Our target was a glycoside hydrolase family 3 N-terminal domain-containing protein from Rhodococcus erythropolis: MPHSEIARIAAAFVHGVQTSGVAAIAKHFPGFPVLEHDPAAKDTAVGAKGWSTKTLTPFKAVVNAGVSRMMIGPAIVEAVDPTAPTTASSITVRASQEDLGFRGVVGSDDLDSPATARGRAPAETALASLLAGADRLLIPGGDEVATVAKSLAAAAVRNPIVGERLRNAANRVRALVNATDLCDFPGKQKRG

Our starting binder was a nanobody of 120 residues: QVQLVESGGGLVQAGGSLRLSCAASGSTSSIDVMGWYRQAPGKQRELVAAIFTNGLTVYGDFVKGRFTISRGNAKNTVYLQMNSLSVEDTAVYYCAAENIYNIEGPIAYWGQGTQVTVSS

Computed backbone of the complex, before any changes:
Amino acid sequence: MPHSEIARIAAAFVHGVQTSGVAAIAKHFPGFPVLEHDPAAKDTAVGAKGWSTKTLTPFKAVVNAGVSRMMIGPAIVEAVDPTAPTTASSITVRASQEDLGFRGVVGSDDLDSPATARGRAPAETALASLLAGADRLLIPGGDEVATVAKSLAAAAVRNPIVGERLRNAANRVRALVNATDLCDFPGKQKRG
Amino acid sequence: QVQLVESGGGLVQAGGSLRLSCAASGSTSSIDVMGWYRQAPGKQRELVAAIFTNGLTVYGDFVKGRFTISRGNAKNTVYLQMNSLSVEDTAVYYCAAENIYNIEGPIAYWGQGTQVTVSS
């Protein structure tokens, strides 16, 4: 399917869903045009040779349609940021905000995936994603959520920079909840 | 080891502006963020602003848009533009450099501080 056709369909979907009072999410920014490998199963670079700026066309369309949330993908996209997994890439987060004009909530993909974690502990991965600009962190396993939250809180006490980033992220999530007038969604317990 | 050299502090009237500079030298490859803290007499040191090597910025709540941090990253230099200063901004301002992607705690390097005094 051409990027322009994907863009048209995606924008119509966002419009329909959000006029019904449900917050839509665009994923997985910045896009993976070649999907022969599951980036959640490998810690290797994915899609760097198949990625071009045309991959952004559907994302631009949904941002123009007012999408509320954007999920950044788990793997390194070398054409965008060769130095970090997308979940820890502030270059990628800034591109969504500065190049596409996205002002909604940035969420991570699964932080314990091999492509994201790359051997790091869950708390280290969460901190890196937060400092890269993710506002909402996806952490599998309910028991690990409390442990990671305590670790981030301790890091915020030790370092005010972490504290300000956490407050900024929480404010952006709270603004989304208030703007959509949403009750808690069933089955979204791992969302802050 | 990292050395931080600050400049730009001084005396200014309320409503005025100052621009602080901080240059880092030495083993700078491990630095993830540079920024500014301040400490008034009898108060705890508090974050003013910080900028990461990738351009992300954070500000303390009291800044309220009055200050802007920026980076000349090719030179490991950061600047703090302070506008609309008030007497409450009087403090010693410290440059800091940190590696904060490590949950074991950042390595913090501090400048010697530069006095900012705002008179009414």

The site was mostly helical. Target residues Leu127, Ala128, Leu131, Pro160 and Ile161 offered a nonpolar surface, accompanied by polar Ser90 and Asn159 and charged Arg94, Glu124, Arg158, Glu164 and Arg165. Numbering runs sequentially along each chain and follows no antibody scheme.

Every structure and binding outcome here was computed, with no affinity measurement behind it. In each round, a script mutated the current lead, which at first was the starting nanobody.

## Round 1: positions 33 and 108

We began with p.Val33Leu in CDR1 and p.Ala108Arg in CDR3, and predicted binding was weaker. Val33 had rested against the target's Ile161, while Ala108 had no lasting partner. The variant could not be placed reliably on the target, and this round alone could not separate the two mutations. Neither was kept.

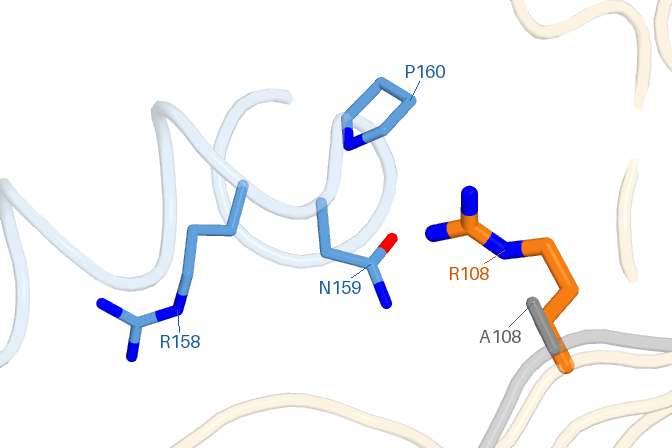
The binder's p.Ala108Arg is shown with the old side chain in gray, the new one in orange, and target residues Arg158, Asn159 and Pro160 in blue. Only one of the repeated predictions is pictured each time, with dashes for its possible hydrogen bonds; a bond that most other predictions lack is treated as absent in the text.

## Round 2: positions 100 and 104

Two CDR3 mutations, p.Ile100Leu and p.Glu104Asp, were together predicted to impair binding. Ile100 had touched target residues Leu131, Asn159 and Ile161, whereas Glu104 made no consistent contact. Leucine branches farther from the backbone and may have fitted less well, but the new arrangement was uncertain and the shorter acid could also have mattered. The current lead stayed.

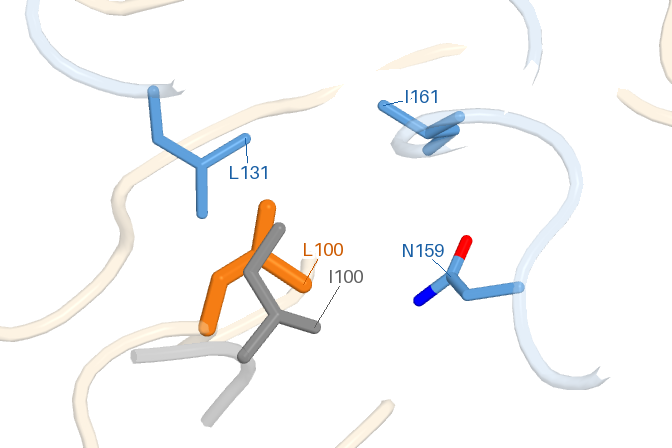
Here p.Ile100Leu appears with the target's Leu131, Asn159 and Ile161.

## Round 3: position 33

With p.Val33Leu alone, predicted affinity was far lower, and the variant was dropped. Valine's contact with target Ile161 gave way to an unresolved binding mode, so perhaps the longer leucine was hard to accommodate among the starting design's side chains. Notice that round 1 had lost less, hinting that the binder's Arg108 had softened the damage.

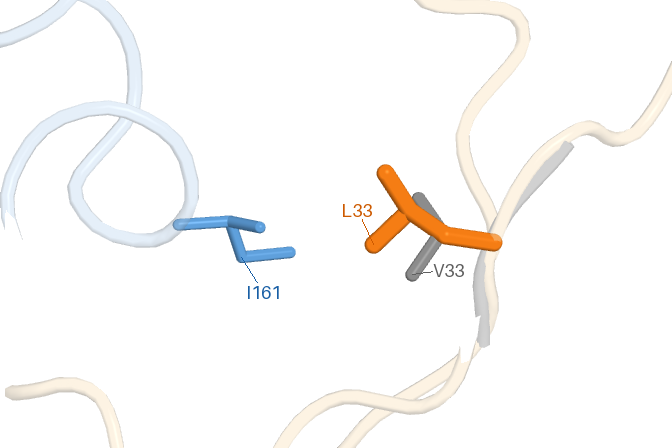
The p.Val33Leu variant is laid onto the earlier design's pose, beside target Ile161.

## Round 4: position 59

In CDR2, p.Tyr59His left predicted binding essentially unchanged. Both tyrosine and histidine merely grazed the target's Glu164, so the choice of ring probably mattered little at this fringe of the interface. Tyrosine remained.

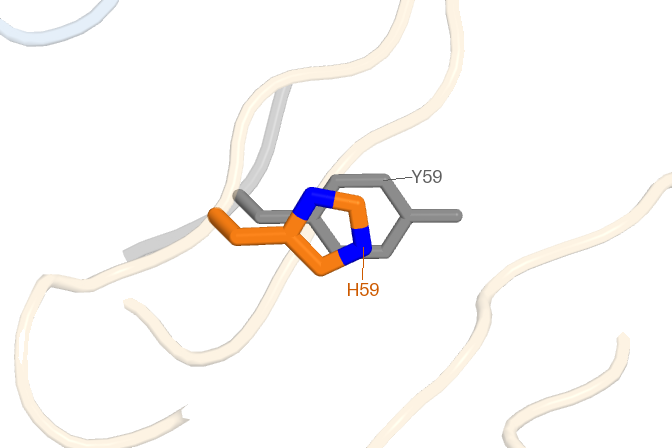
This view shows p.Tyr59His, with no target residue near enough to be drawn.

## Round 5: position 54

Also in CDR2, p.Asn54Tyr was predicted to destabilize the complex. Asn54 had sat against target Ser90 and hydrogen-bonded to it, with a further backbone hydrogen bond to target Arg94. A bulky ring plausibly could not reproduce the small amide's geometry, although no dependable model showed where it went. Asparagine was retained.

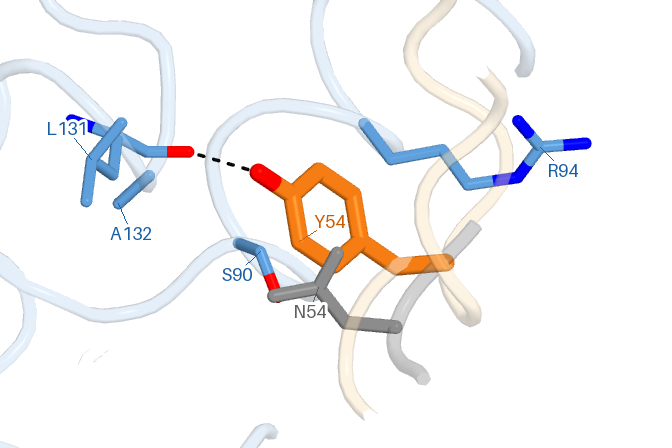
The mutation p.Asn54Tyr is drawn among target residues Ser90, Arg94, Leu131 and Ala132.

## Round 6: positions 30 and 106

Pairing p.Ser30Gly in CDR1 with p.Pro106Asp in CDR3 gave lower predicted affinity, and both were discarded. Ser30 had no regular contact, while Pro106 had leaned on the target's Asn159. Adding glycine and removing proline can each loosen a loop, but with the variant's placement unclear, neither could be singled out.

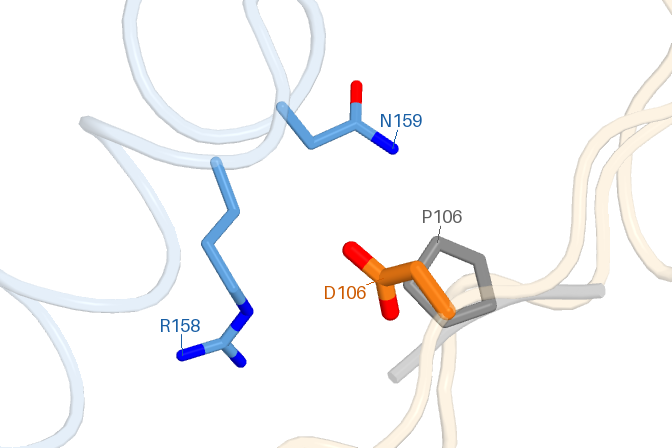
Target residues Arg158 and Asn159 accompany p.Pro106Asp.

## Round 7: position 52

Predicted affinity held roughly level with p.Phe52Asp in CDR2, so the current lead stood. Phenylalanine had packed against target Leu131 and Ile161, which aspartate only brushed, and the nanobody shifted. In its framework, Tyr37 lost target Pro160, and Leu47 lost target Ile161 and Glu164. In CDR2, Leu56 gained target Glu164 and Arg165, and Val58 gained target Pro160. Those gains may have offset the losses, and the aromatic ring looked dispensable.

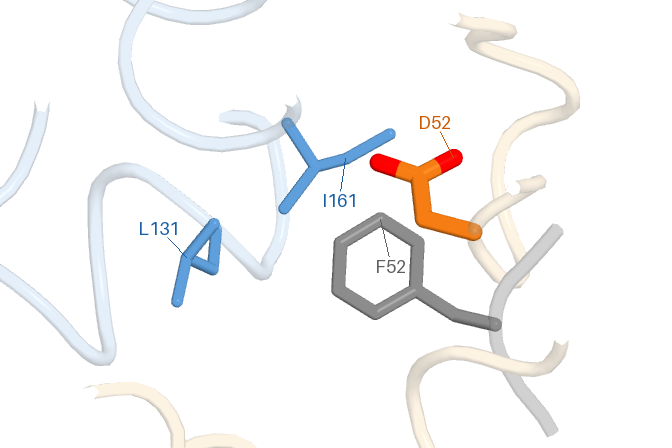
Here p.Phe52Asp is seen beside the target's Leu131 and Ile161.

## Round 8: position 101

The CDR3 mutation p.Tyr101Phe was predicted to diminish binding and was set aside. Tyr101 had lain against target Ala128 and Leu131, and the variant had no convincing docked arrangement. Only a hydroxyl was removed, and it had shown no hydrogen bond to the target, so the contacts left this loss unexplained.

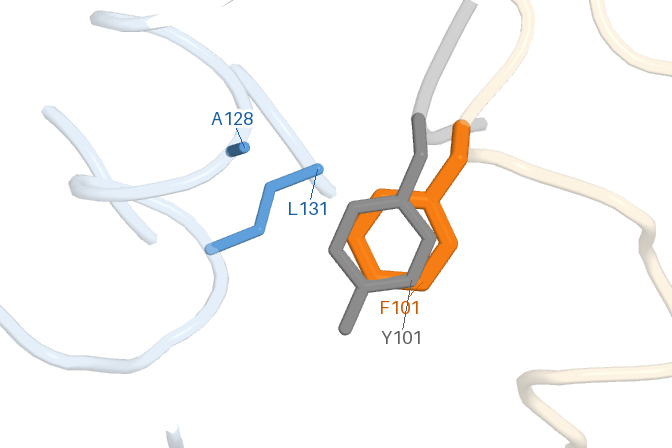
This close-up shows p.Tyr101Phe with target Ala128 and Leu131.

## Round 9: positions 58 and 105

After p.Val58Ala in CDR2 and p.Gly105Leu in CDR3, predicted binding was much weaker. Val58 had pressed against target Glu164 and Arg165, and Gly105 had just reached target Arg158. Alanine could have given up useful packing, or leucine could have crowded a loop that had room for glycine. No trustworthy structure distinguished these possibilities, and the pair was dropped.

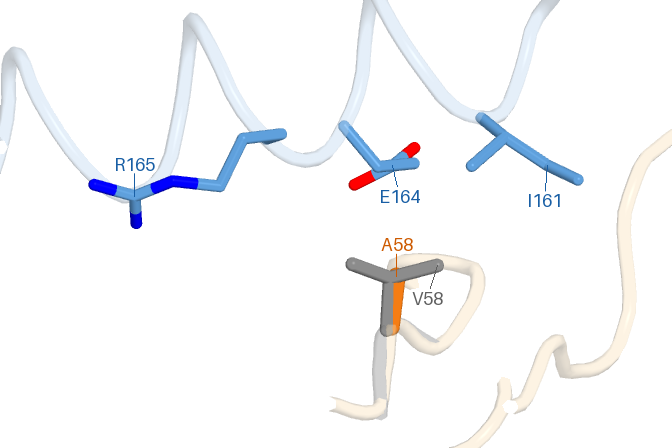
The variant carrying p.Val58Ala is overlaid on the earlier design's pose, with target Ile161, Glu164 and Arg165.

## Round 10: positions 52 and 59

The CDR2 pair p.Phe52Tyr and p.Tyr59Asn was predicted to destabilize the complex severely and went no further. The new contacts could not be established. An added hydroxyl might have been awkward where Phe52 had met target Leu131 and Ile161. Yet Tyr59, despite only skimming target Glu164, might have tolerated histidine's ring better than an amide.

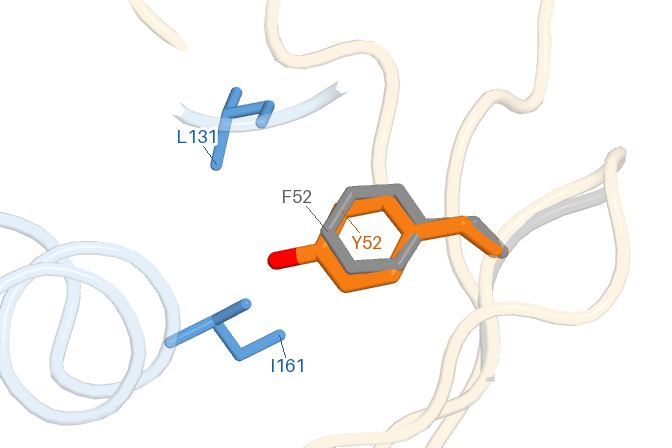
The variant carrying p.Phe52Tyr is placed on the earlier design's pose, next to target Leu131 and Ile161.

## Round 11: positions 52 and 108

Combining p.Phe52Leu in CDR2 with p.Ala108Arg in CDR3 was predicted to boost binding greatly, and this variant became the current lead. Leu52 kept the packing on target Leu131 but eased away from Ile161. Arg108 lightly touched target Arg158 and Asn159, where alanine had made no steady contact.

Elsewhere in the binder, Asn54 traded its hydrogen bond with target Ser90 for one to the backbone of target Leu131. Leu56 picked up target Arg165, and Pro106 let go of target Asn159. A smaller nonpolar residue may have let CDR2 settle while arginine extended the reach of CDR3, but this round could credit only the pair.

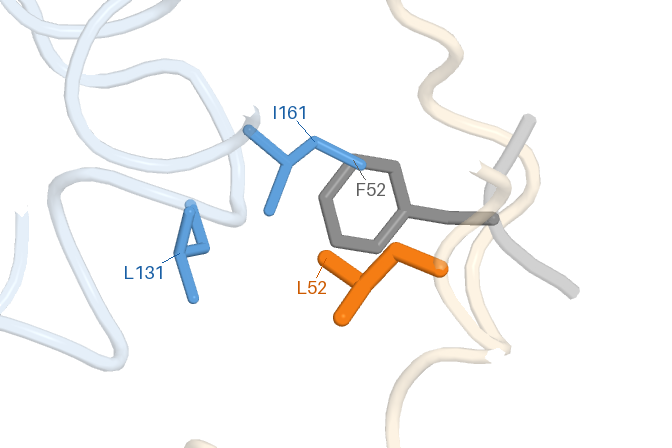
The mutation p.Phe52Leu is shown with target Leu131 and Ile161.

## Round 12: position 101

On this new background, p.Tyr101Phe made predicted affinity far lower, so tyrosine stayed. Phenylalanine preserved the contacts with target Ala128 and Leu131 and even added Leu127, so packing did not explain the result. Losses on two backgrounds suggested a role for the hydroxyl, perhaps in solvation or loop shape.

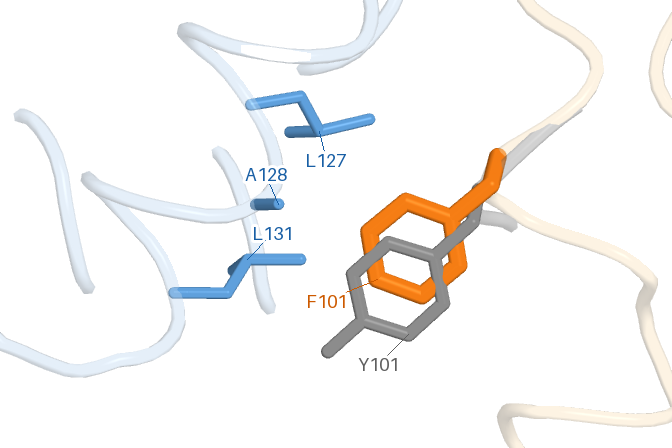
Target residues Leu127, Ala128 and Leu131 are drawn with p.Tyr101Phe.

## Round 13: positions 105 and 108

Within CDR3, p.Gly105Pro and the reversion p.Arg108Ala were predicted to impair binding sharply. Pro105 gained a glancing contact with target Arg158, Ala108 lost arginine's light touch on target Arg158 and Asn159, and the binder's Val58 gained target Pro160. These were small changes for so large a drop. The result fitted a useful role for Arg108, though proline might equally have strained the loop. Neither mutation was adopted.

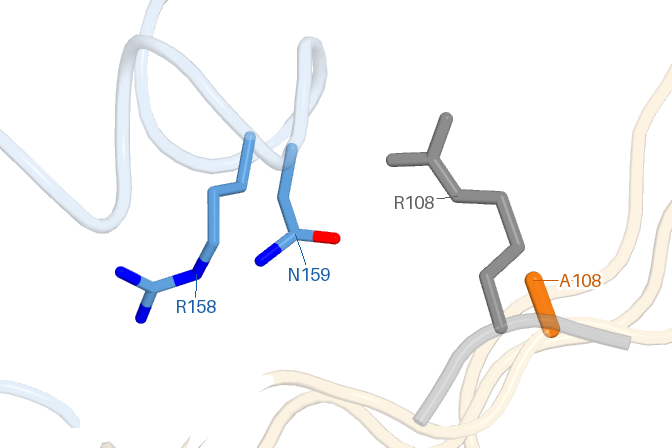
Here p.Arg108Ala appears alongside target Arg158 and Asn159.

## Round 14: position 51

With p.Ile51Tyr in CDR2, predicted binding was about the same, and the current lead was retained. Neither side chain engaged the target consistently, which probably explained the indifference. The binder's Leu56 lost its contact with target Arg165 at no evident cost.

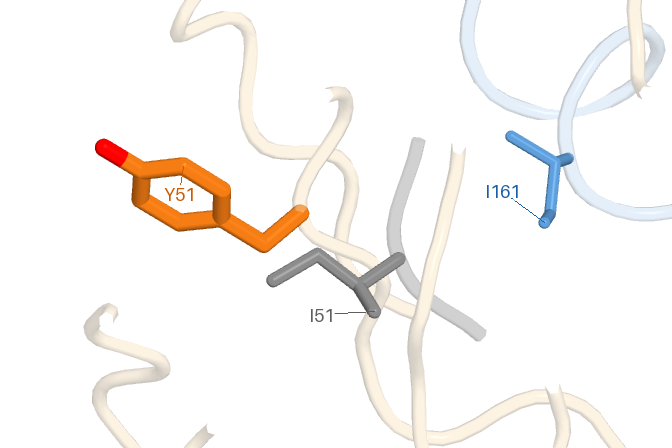
This view shows p.Ile51Tyr and the target's Ile161.

## Round 15: position 33

Applied to the current lead, p.Val33Leu was predicted to improve binding, and it was carried forward. Valine had met only target Ile161, while leucine reached Asn159 too. The binder's Glu98 gained packing and a salt bridge with target Arg158, and Tyr101 gained target Leu127. In exchange, the binder's Ile100 lost target Leu131 and Val162, and Ile103 lost a backbone hydrogen bond to target Arg158.

Recall round 1, whose variant differed from this one only in having phenylalanine at position 52. That comparison favored Leu52 in this setting. Because binder positions 33 and 52 both bordered target Ile161, shrinking one may have made room to enlarge the other.

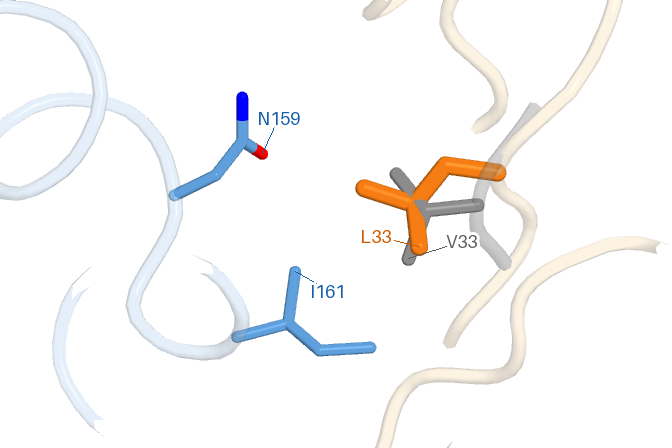
The mutation p.Val33Leu is drawn with target Asn159 and Ile161.

## What the predictions favored

The best design carried p.Val33Leu, p.Phe52Leu and p.Ala108Arg: QVQLVESGGGLVQAGGSLRLSCAASGSTSSIDLMGWYRQAPGKQRELVAAILTNGLTVYGDFVKGRFTISRGNAKNTVYLQMNSLSVEDTAVYYCAAENIYNIEGPIRYWGQGTQVTVSS

Its predicted binding was far stronger than the starting nanobody's, although confidence in the modelled interface was only moderate.

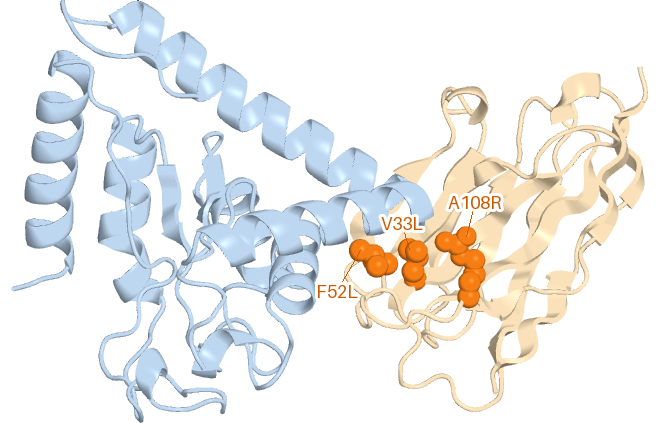
The whole final complex is shown with the target in pale blue, the binder in pale orange, and side chains that differ from the start as orange spheres.

So what did this target want? The predictions favored nonpolar side chains of compatible size around its Leu131 and Ile161. In the final model, the binder's Leu33, Leu52, Leu56 and Val58 all met Ile161, and Leu52 also met Leu131. The binder's Tyr101 and Ile103 covered the target helix from Ala123 to Leu131, while framework Leu47 rested on target Pro160.

Around that core, the favored design had polar partners. Its compact Asn54 made hydrogen bonds involving target Arg94 and Leu131, while Glu98, Pro106 and Arg108 engaged the target's Arg158 and Asn159 region. Arg108 hydrogen-bonded to Asn159 and to the backbone of Arg158, despite the nearby like charge.

The predictions argued against tyrosine at binder position 54, phenylalanine at 101, and leucine at 33 while Phe52 remained. Changes at 58, 100, 105 and 106 also fared poorly, but were tested only in pairs. Above all, the predictions favored choosing neighboring side chains together: leucine at both 33 and 52, with Asn54, Tyr101 and Arg108 in place.